Designing a minibinder against a putative exonuclease from Hahella

The target was a putative exonuclease from Hahella, with this sequence: MDPLFLDTETTNLDDTAEVVEIAVTNRHGTKLLNTLVKPQGPMSAAAQNVHQISELELKGAPSWPITYPRVYKLLYKRPVIIFNADFDVRILRQTCNAWALPPIPFTPLCAMRLYAEFHGQWSEKGQFKYQSQARALEQIGHPAAATSLHRAAYDAQMTSEIIYTMATGIKPLRAA

The starting binder was: MLTEEEKEKIKKKKREAYEEFAKKIPNVKGPEEAEEFIEKLAERFPLSEETKKFFKFYLLPLIFGKND

Co-folded model of the target and the binder:
């Protein structure tokens, strides 16, 4: 059962946040889902500055209930690798709850927590220090992504690149 | 607060767990035996939940799975 890679863009970061873009890829970066989502609530200026998705683009996008059946079918009981899993899991739950839809059952793996252990830098509190996705890409020598907007499909692909790099550090792989 | 000695012990145990996994895998005949080995490894080493998921959900399908 091969893992999926997921990323979202959102209206904001708080407990009112909704998904405005969702992407799912396989381990090779192939896009299995990549769609905008029309939110119910407003877009924060800070979030729009990061992902650059316009209000006009969102007006033409499907709402979450239209998108949800495909997301549900794709993720159902699958392992799903997410760079900051706690965040996206929360946003997915908030978005489902805003439409009175059931949460989607899947098994999240947090690449940020895993990479912190792999990278091995200690925080002052005695835990492995979390690295941002951009820092992780720099640290593994990926020519990141500094020139790209932080869109969901690209970020899901970059998560798969980080995980692959960690895997090659454990043993030689036959094929990705 | 961890001492430098305690930090190094944690890193050493993590490295040992990865090395044992890498050493065992060429001799494993299938995914069921590999999962049994991961469970035994988790009994001997303090593996994080993410490390166990990485072994089970990323590495095993990569090693024994078919490319998409």
């Amino acid at each position: 059962m091969d893992p999926l890679f997921l990323d979202t863009e959102t209206t904001n970061l708080d407990d009112t946040a909704e998904v405005v873009e969702i992407a799912v890829t396989n381990r090779h970066g192939t896009k299995l889902l990549n769609t905008l989502v029309k939110p119910q609530g407003p877009m924060s200026a800070a979030a729009q500055n990061v992902h650059q998705i316009s209000e006009l683009e969102l007006k033409g996008a499907p709402s979450w209930p239209i998108t949800y059946p495909r997301v549900y079918k794709l993720l159902y009981k699958r392992p799903v690798i997410i760079f900051n899993a706690d965040f996206d899991v929360r946003i997915l739950r908030q978005t489902c709850n805003a439409w009175a839809l059931p949460p989607i059952p899947f098994t999240p793996l947090c690449a940020m927590r895993l990479y912190a252990e792999f990278h091995g830098q200690w925080s002052e509190k005695g835990q492995f220090k979390y690295q941002s996705q951009a820092r992780a890409l720099e640290q593994i020598g990926h020519p990141a992504a500094a020139t790209s907007l932080h869109r969901a499909a690209y970020d899901a692909q970059m998560t798969s690149e980080i995980i692959y790099t960690m895997a090659t550090g454990i043993k030689p792989l036959r094929a990705a | 607060m961890l001492t430098e000695e305690e930090k190094e012990k944690i890193k050493k145990k993590k490295r040992e767990a990865y090395e044992e996994f890498a050493k065992k895998i060429p001799n494993v005949k299938g995914p069921e035996e590999a999962e049994e080995f991961i469970e035994k490894l988790a009994e001997r080493f303090p593996l994080s939940e993410e490390t166990k998921k990485f072994f089970k959900f990323y590495l095993l399908p990569l090693i024994f799975g078919k490319n998409d």

All structures here were predicted, and every effect on binding is a computational judgment of the modelled interface, not a measurement.

Round 1 made the edits F21L and L62N in the starting binder, which served as the first reference. F21, in helix 1, had no steady target contact, while L62, in helix 3, lay against the target's R27. The variant underperformed in silico. N62 added a hydrogen bond to R27 and L21 stayed out of contact, but the binder's K11 and Y58 lost touch with target F128 and I81, respectively. The lost packing may have outweighed the new bond.

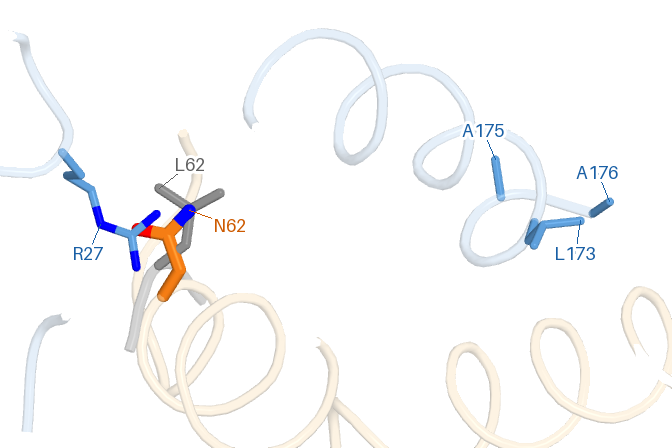
L62N near target R27, with the old side chain in gray, the new one in orange and target residues in blue. The close-ups each come from a single predicted structure, whose polar contacts are dashed; the text goes by what most predictions agree on, which may be fewer bonds.

Round 2 combined E50R and K53R in helix 3. E50 had rested on target C110, R113 and L114, forming a salt bridge with R113, and K53 had touched L109 and hydrogen-bonded to the backbone of P108. Predicted binding was far weaker, and the binder could not be placed reliably. Arginine at 50 would bring a positive charge beside R113, so repulsion is a plausible cause.

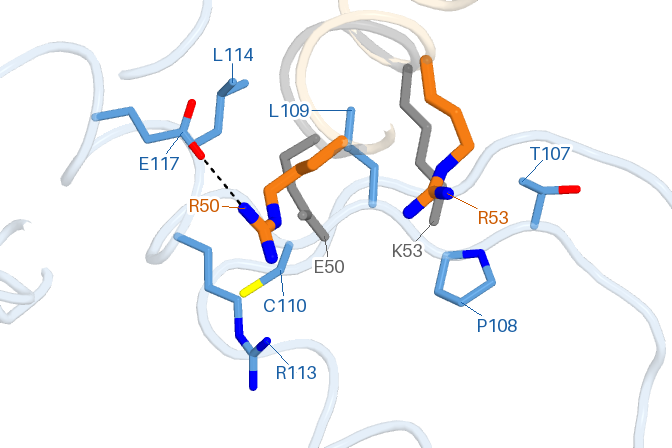
E50R and K53R beside target P108, L109, R113 and L114.

Round 3 tried K11H, F55S and D68A. K11 had hydrogen-bonded to the backbone of target G120 and lain against W122 and F128, whereas F55 only grazed target I170 and D68 target D2. The result was a large predicted loss, with no trustworthy binding arrangement. Histidine may fit poorly at 11, or replacing a large hydrophobic residue with serine may have loosened the binder's fold.

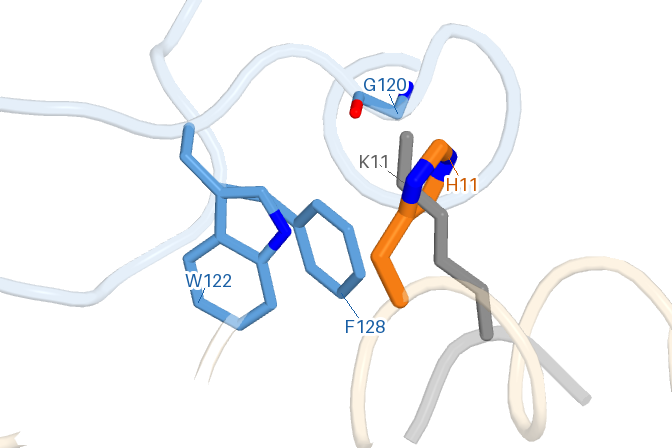
K11H with target G120, W122 and F128.

Round 4 paired Y58V with L59Y. Y58 had hydrogen-bonded to target R27 and nestled among F5, I81, I163 and A167, and L59 had also touched A167. Predicted binding was essentially unchanged, so the reference stayed. V58 met target I163 and Y164, Y59 reached I170, and the binder's L62 traded R27 for Y164. The new hydrophobic contacts perhaps made up for those lost with the original tyrosine.

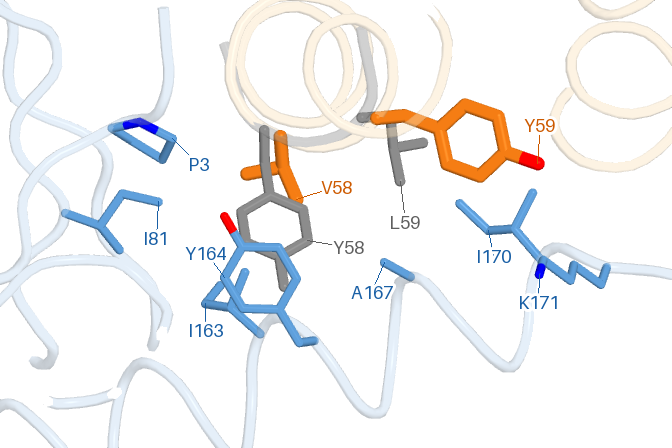
Y58V and L59Y near target I163, Y164, A167 and I170.

Round 5 introduced F57Y and Y58W. F57 had sat on target P79 and T107, next to Y58 in its hydrophobic patch by R27. The pair was expected to reduce affinity sharply. Y57 kept the same partners, and W58 added Y164 but retained only the backbone hydrogen bond to R27. The binder's L2 and K11 also lost packing around target W122 and F128. The larger side chains may have shifted the binder, though these modest changes hardly explain so large a drop.

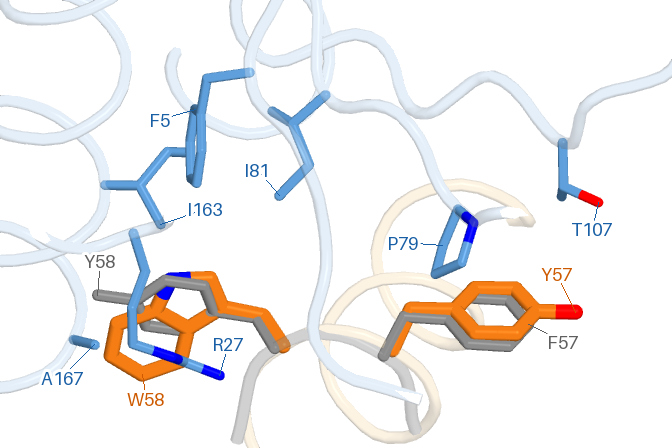
F57Y and Y58W among target R27, P79, T107 and I163.

Round 6 made F21M and S48R. F21 had no regular partner on the target, and S48, in the loop before helix 3, had hydrogen-bonded to target E117. This design underperformed badly in silico. M21 remained out of contact and R48 formed a salt bridge with E117, but the binder's Y58 lost I81 and one of its hydrogen bonds to R27. Making room for arginine may have cost more than the charge pair returned.

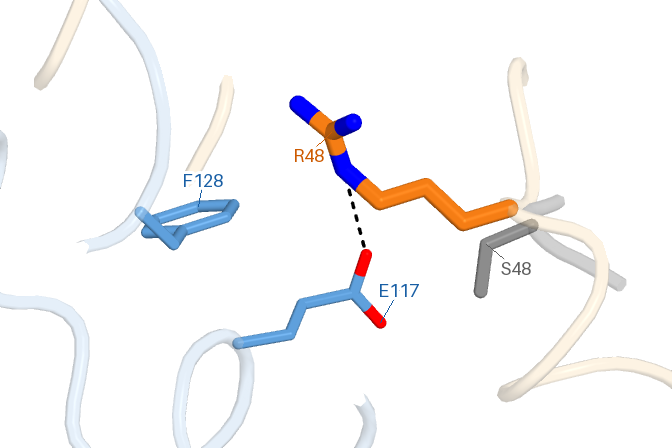
S48R with target E117 and F128.

Round 7 brought together Y18D, S48D and I63Q. Y18 had leaned on target I170 and S48 had bonded to E117, while I63 had no lasting target contact. Predicted binding fell steeply, and no dependable complex emerged. Aspartate would put a charge against a hydrophobic surface at 18 and a like charge beside E117 at 48, and either could have been responsible.

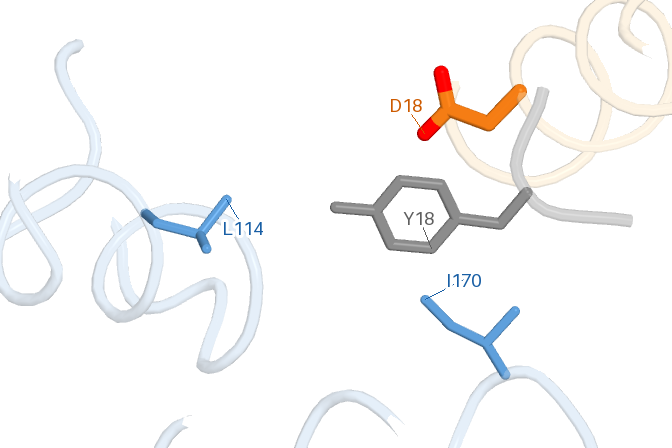
Y18D overlaid on the reference pose, near target L114 and I170.

Round 8 placed histidines through K7H, Y18H and I63H. K7 had touched target W122, Y18 had touched I170, and I63 had no steady partner. A predicted loss followed. H7 kept W122 and bonded to the backbone of target G120, but the binder's K11 lost its own bond there, along with W122 and F128. Neither H18 nor H63 held a target contact. H7 may simply have displaced K11, while position 18 gave up useful packing.

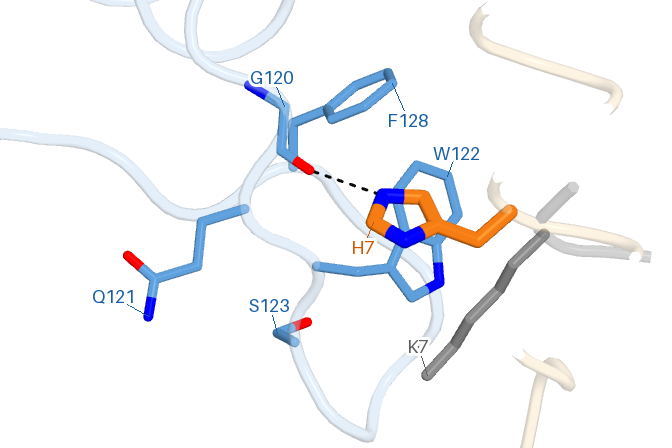
K7H beside target G120 and W122.

Round 9 made K11N and K14N in helix 1. K11 had bonded to the G120 backbone and lain along W122 and F128 in that target loop, and K14 had rested on target E117 and bonded to its backbone. The variant outperformed the reference in silico and replaced it, carrying both edits forward. N11 kept the G120 bond and gained a hydrogen bond to W122, N14 only brushed E117 and F128, and the binder's Y18 reached target F118. A short amide can both donate and accept hydrogen bonds, which may suit this loop, although neither edit was tested alone.

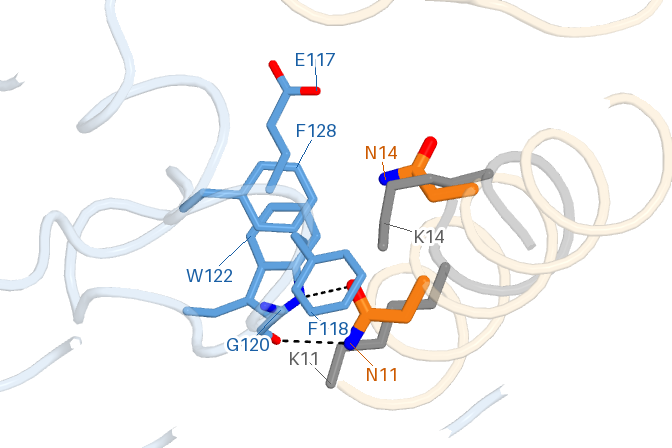
K11N and K14N with target E117, G120, W122 and F128.

Round 10 tested I10W and F57R. In the new reference, I10 touched target W122 and F128, and F57 touched M1, P79 and T107. These edits were expected to reduce affinity greatly, and the binder's position became uncertain. Tryptophan may have crowded the target's aromatic rings, and arginine's charge probably suited the largely nonpolar surface around P79 poorly.

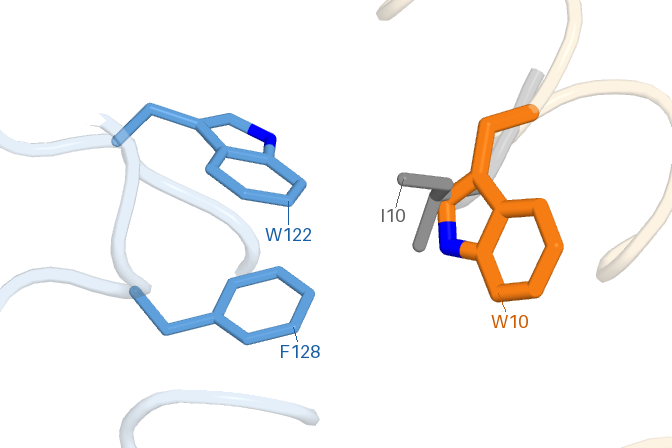
I10W overlaid on the reference pose, beside target W122 and F128.

Round 11 combined E50I, F57L and D68N. E50 now lay against target C110, R113 and L114 without its earlier salt bridge, F57 covered M1, P79 and T107, and the terminal D68 had no steady contact. The outcome was a predicted gain, and all three edits passed into the new reference. I50 sat on R113 and L114, L57 sat on P79 and L109, and N68 stayed free. In helix 1, the binder's Y18 moved from target I170 to M166, F21 gained A167 and A22 gained T168. Isoleucine plausibly matched L114 and the hydrocarbon stem of R113 better than glutamate did, but the credit belongs to the set.

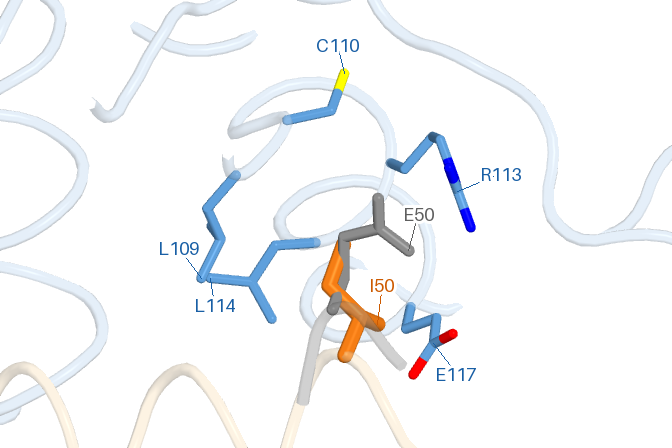
E50I near target C110, R113 and L114.

Round 12 made I10L, I25H and S48Y. I10 had touched target W122, I25 had rested on A167 and T168, and S48 had bonded to E117. Predicted binding was much weaker, with no convincing placement of the binder. A bulky ring at 48 or a polar one at 25 might have disturbed the fit, and even the conservative edit at 10 could not be cleared.

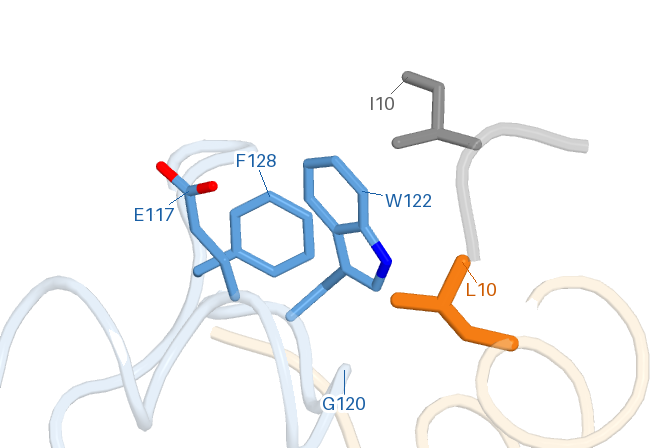
I10L overlaid on the reference pose, near target W122 and F128.

Round 13 tried N11H and Y18R. N11 had hydrogen-bonded to target G120 and W122, and Y18 had lain on F118 and M166. The pair underperformed by a wide margin in silico. H11 touched G120 and F128 but made neither bond, R18 kept only F118, and the binder's F21 and A22 left target A167 and T168. Helix 1 had apparently lost both polar anchoring and hydrophobic support.

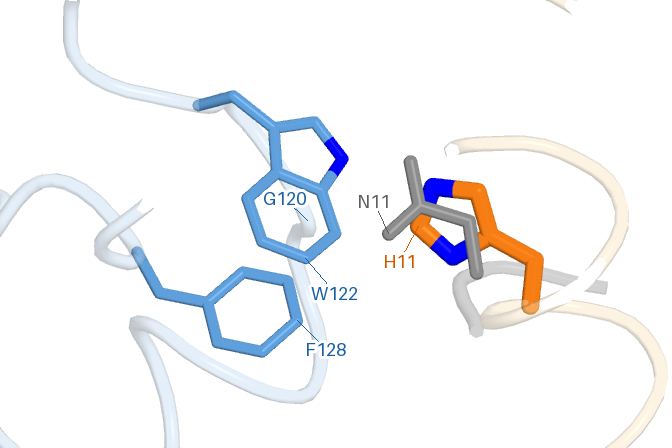
N11H with target G120, W122 and F128.

Round 14 paired I50E with Y58L. I50 had rested on target R113 and L114, and Y58 on R27, I163 and A167, with a backbone hydrogen bond to R27. A large predicted loss resulted. E50 touched L109 and L114 without forming a salt bridge, L58 touched only Y164, and the binder's L62 left R27. Since Y58V had been tolerated alongside L59Y, losing tyrosine need not be the whole cause, and glutamate on a hydrophobic patch may have contributed.

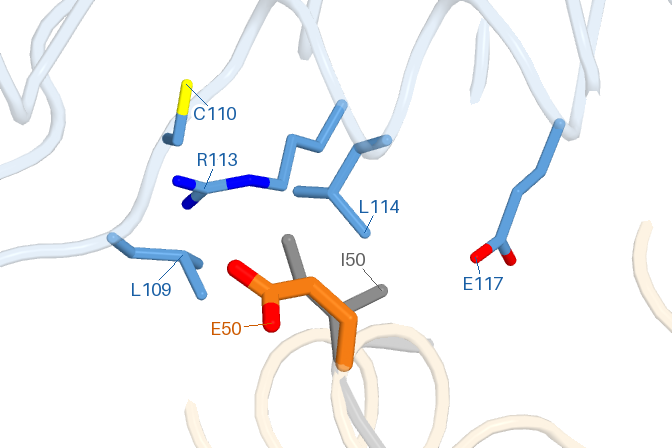
I50E beside target L109, R113 and L114.

Round 15 made I50T and T51R. I50 had covered target R113 and L114, and T51 had hydrogen-bonded to E117. The combination was expected to reduce affinity considerably. T50 retained only L114, R51 formed a salt bridge with E117, and the binder's K53 lost L109. As at position 48, an arginine paired with E117 did not rescue the design, perhaps because this edge prefers short side chains or because threonine at 50 covered less surface.

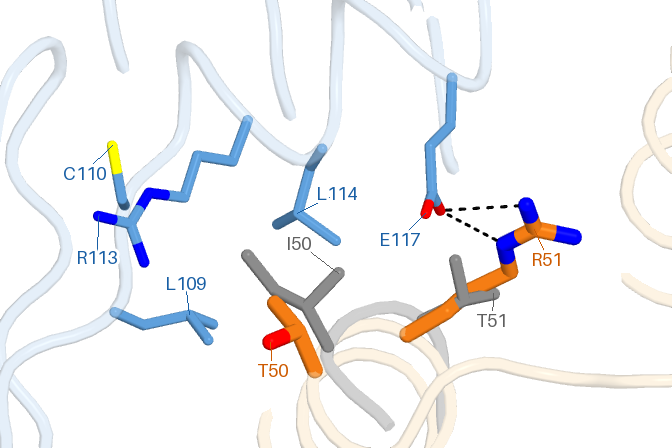
I50T and T51R with target R113, L114 and E117.

Round 16 combined N11I and I50E. N11 had bonded to target G120 and W122, and I50 had lain against R113 and L114. Predicted binding was far weaker. I11 touched W122 and F128 but had no polar group to keep the hydrogen bonds. E50 touched L114 and bonded to the backbone of C110, while the binder's F21 and A22 again left target A167 and T168. The pattern suggests that 11 favors an amide and 50 a hydrophobic side chain, though their effects were not separated.

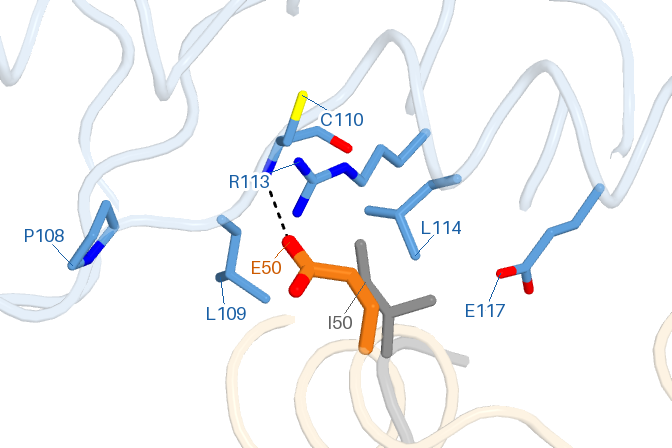
I50E near target C110, R113 and L114.

The best design overall came from round 11 and carried K11N, K14N, E50I, F57L and D68N. It outperformed the starting binder in silico, with a confidently predicted interface. Its sequence was: MLTEEEKEKINKKNREAYEEFAKKIPNVKGPEEAEEFIEKLAERFPLSEITKKFFKLYLLPLIFGKNN

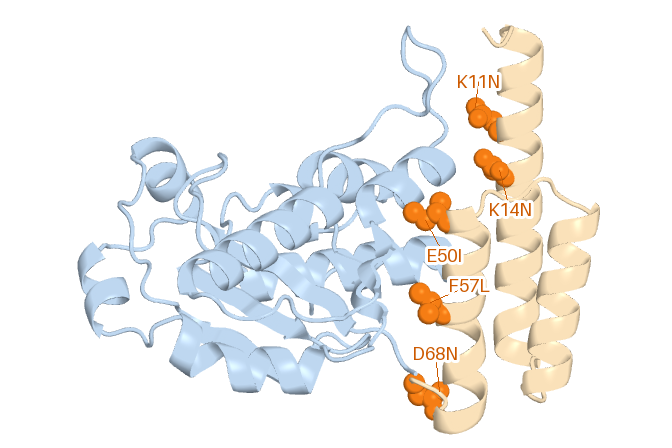
The whole final complex, with the target in pale blue, the binder in pale orange and the side chains that differ from the start as orange spheres.

For this target, the predictions favor a hydrophobic face on helix 3, with I50 on the target's R113 and L114, F54 on L114, I163 and A167, and L57 on P79 and L109. Y58 bridges target R27 and the I163 patch, although valine was tolerated there with tyrosine at 59. In helix 1 they favor N11 hydrogen-bonding to target G120 and W122, I10 against W122, an aromatic Y18 on F118 and M166, and F21, A22 and I25 over A167 and T168. Target E117 appears best served by the small hydroxyl side chains of the binder's S48 and T51.

Since every round changed several residues, the warnings are inferences. The predictions disfavor charged or polar replacements at binder positions 18 and 50, histidine or isoleucine at 11, bulky or charged residues at 48 and 51, and larger side chains at 10, 57 and 58. A new salt bridge or hydrogen bond was repeatedly not enough for a predicted gain when existing contacts were lost elsewhere.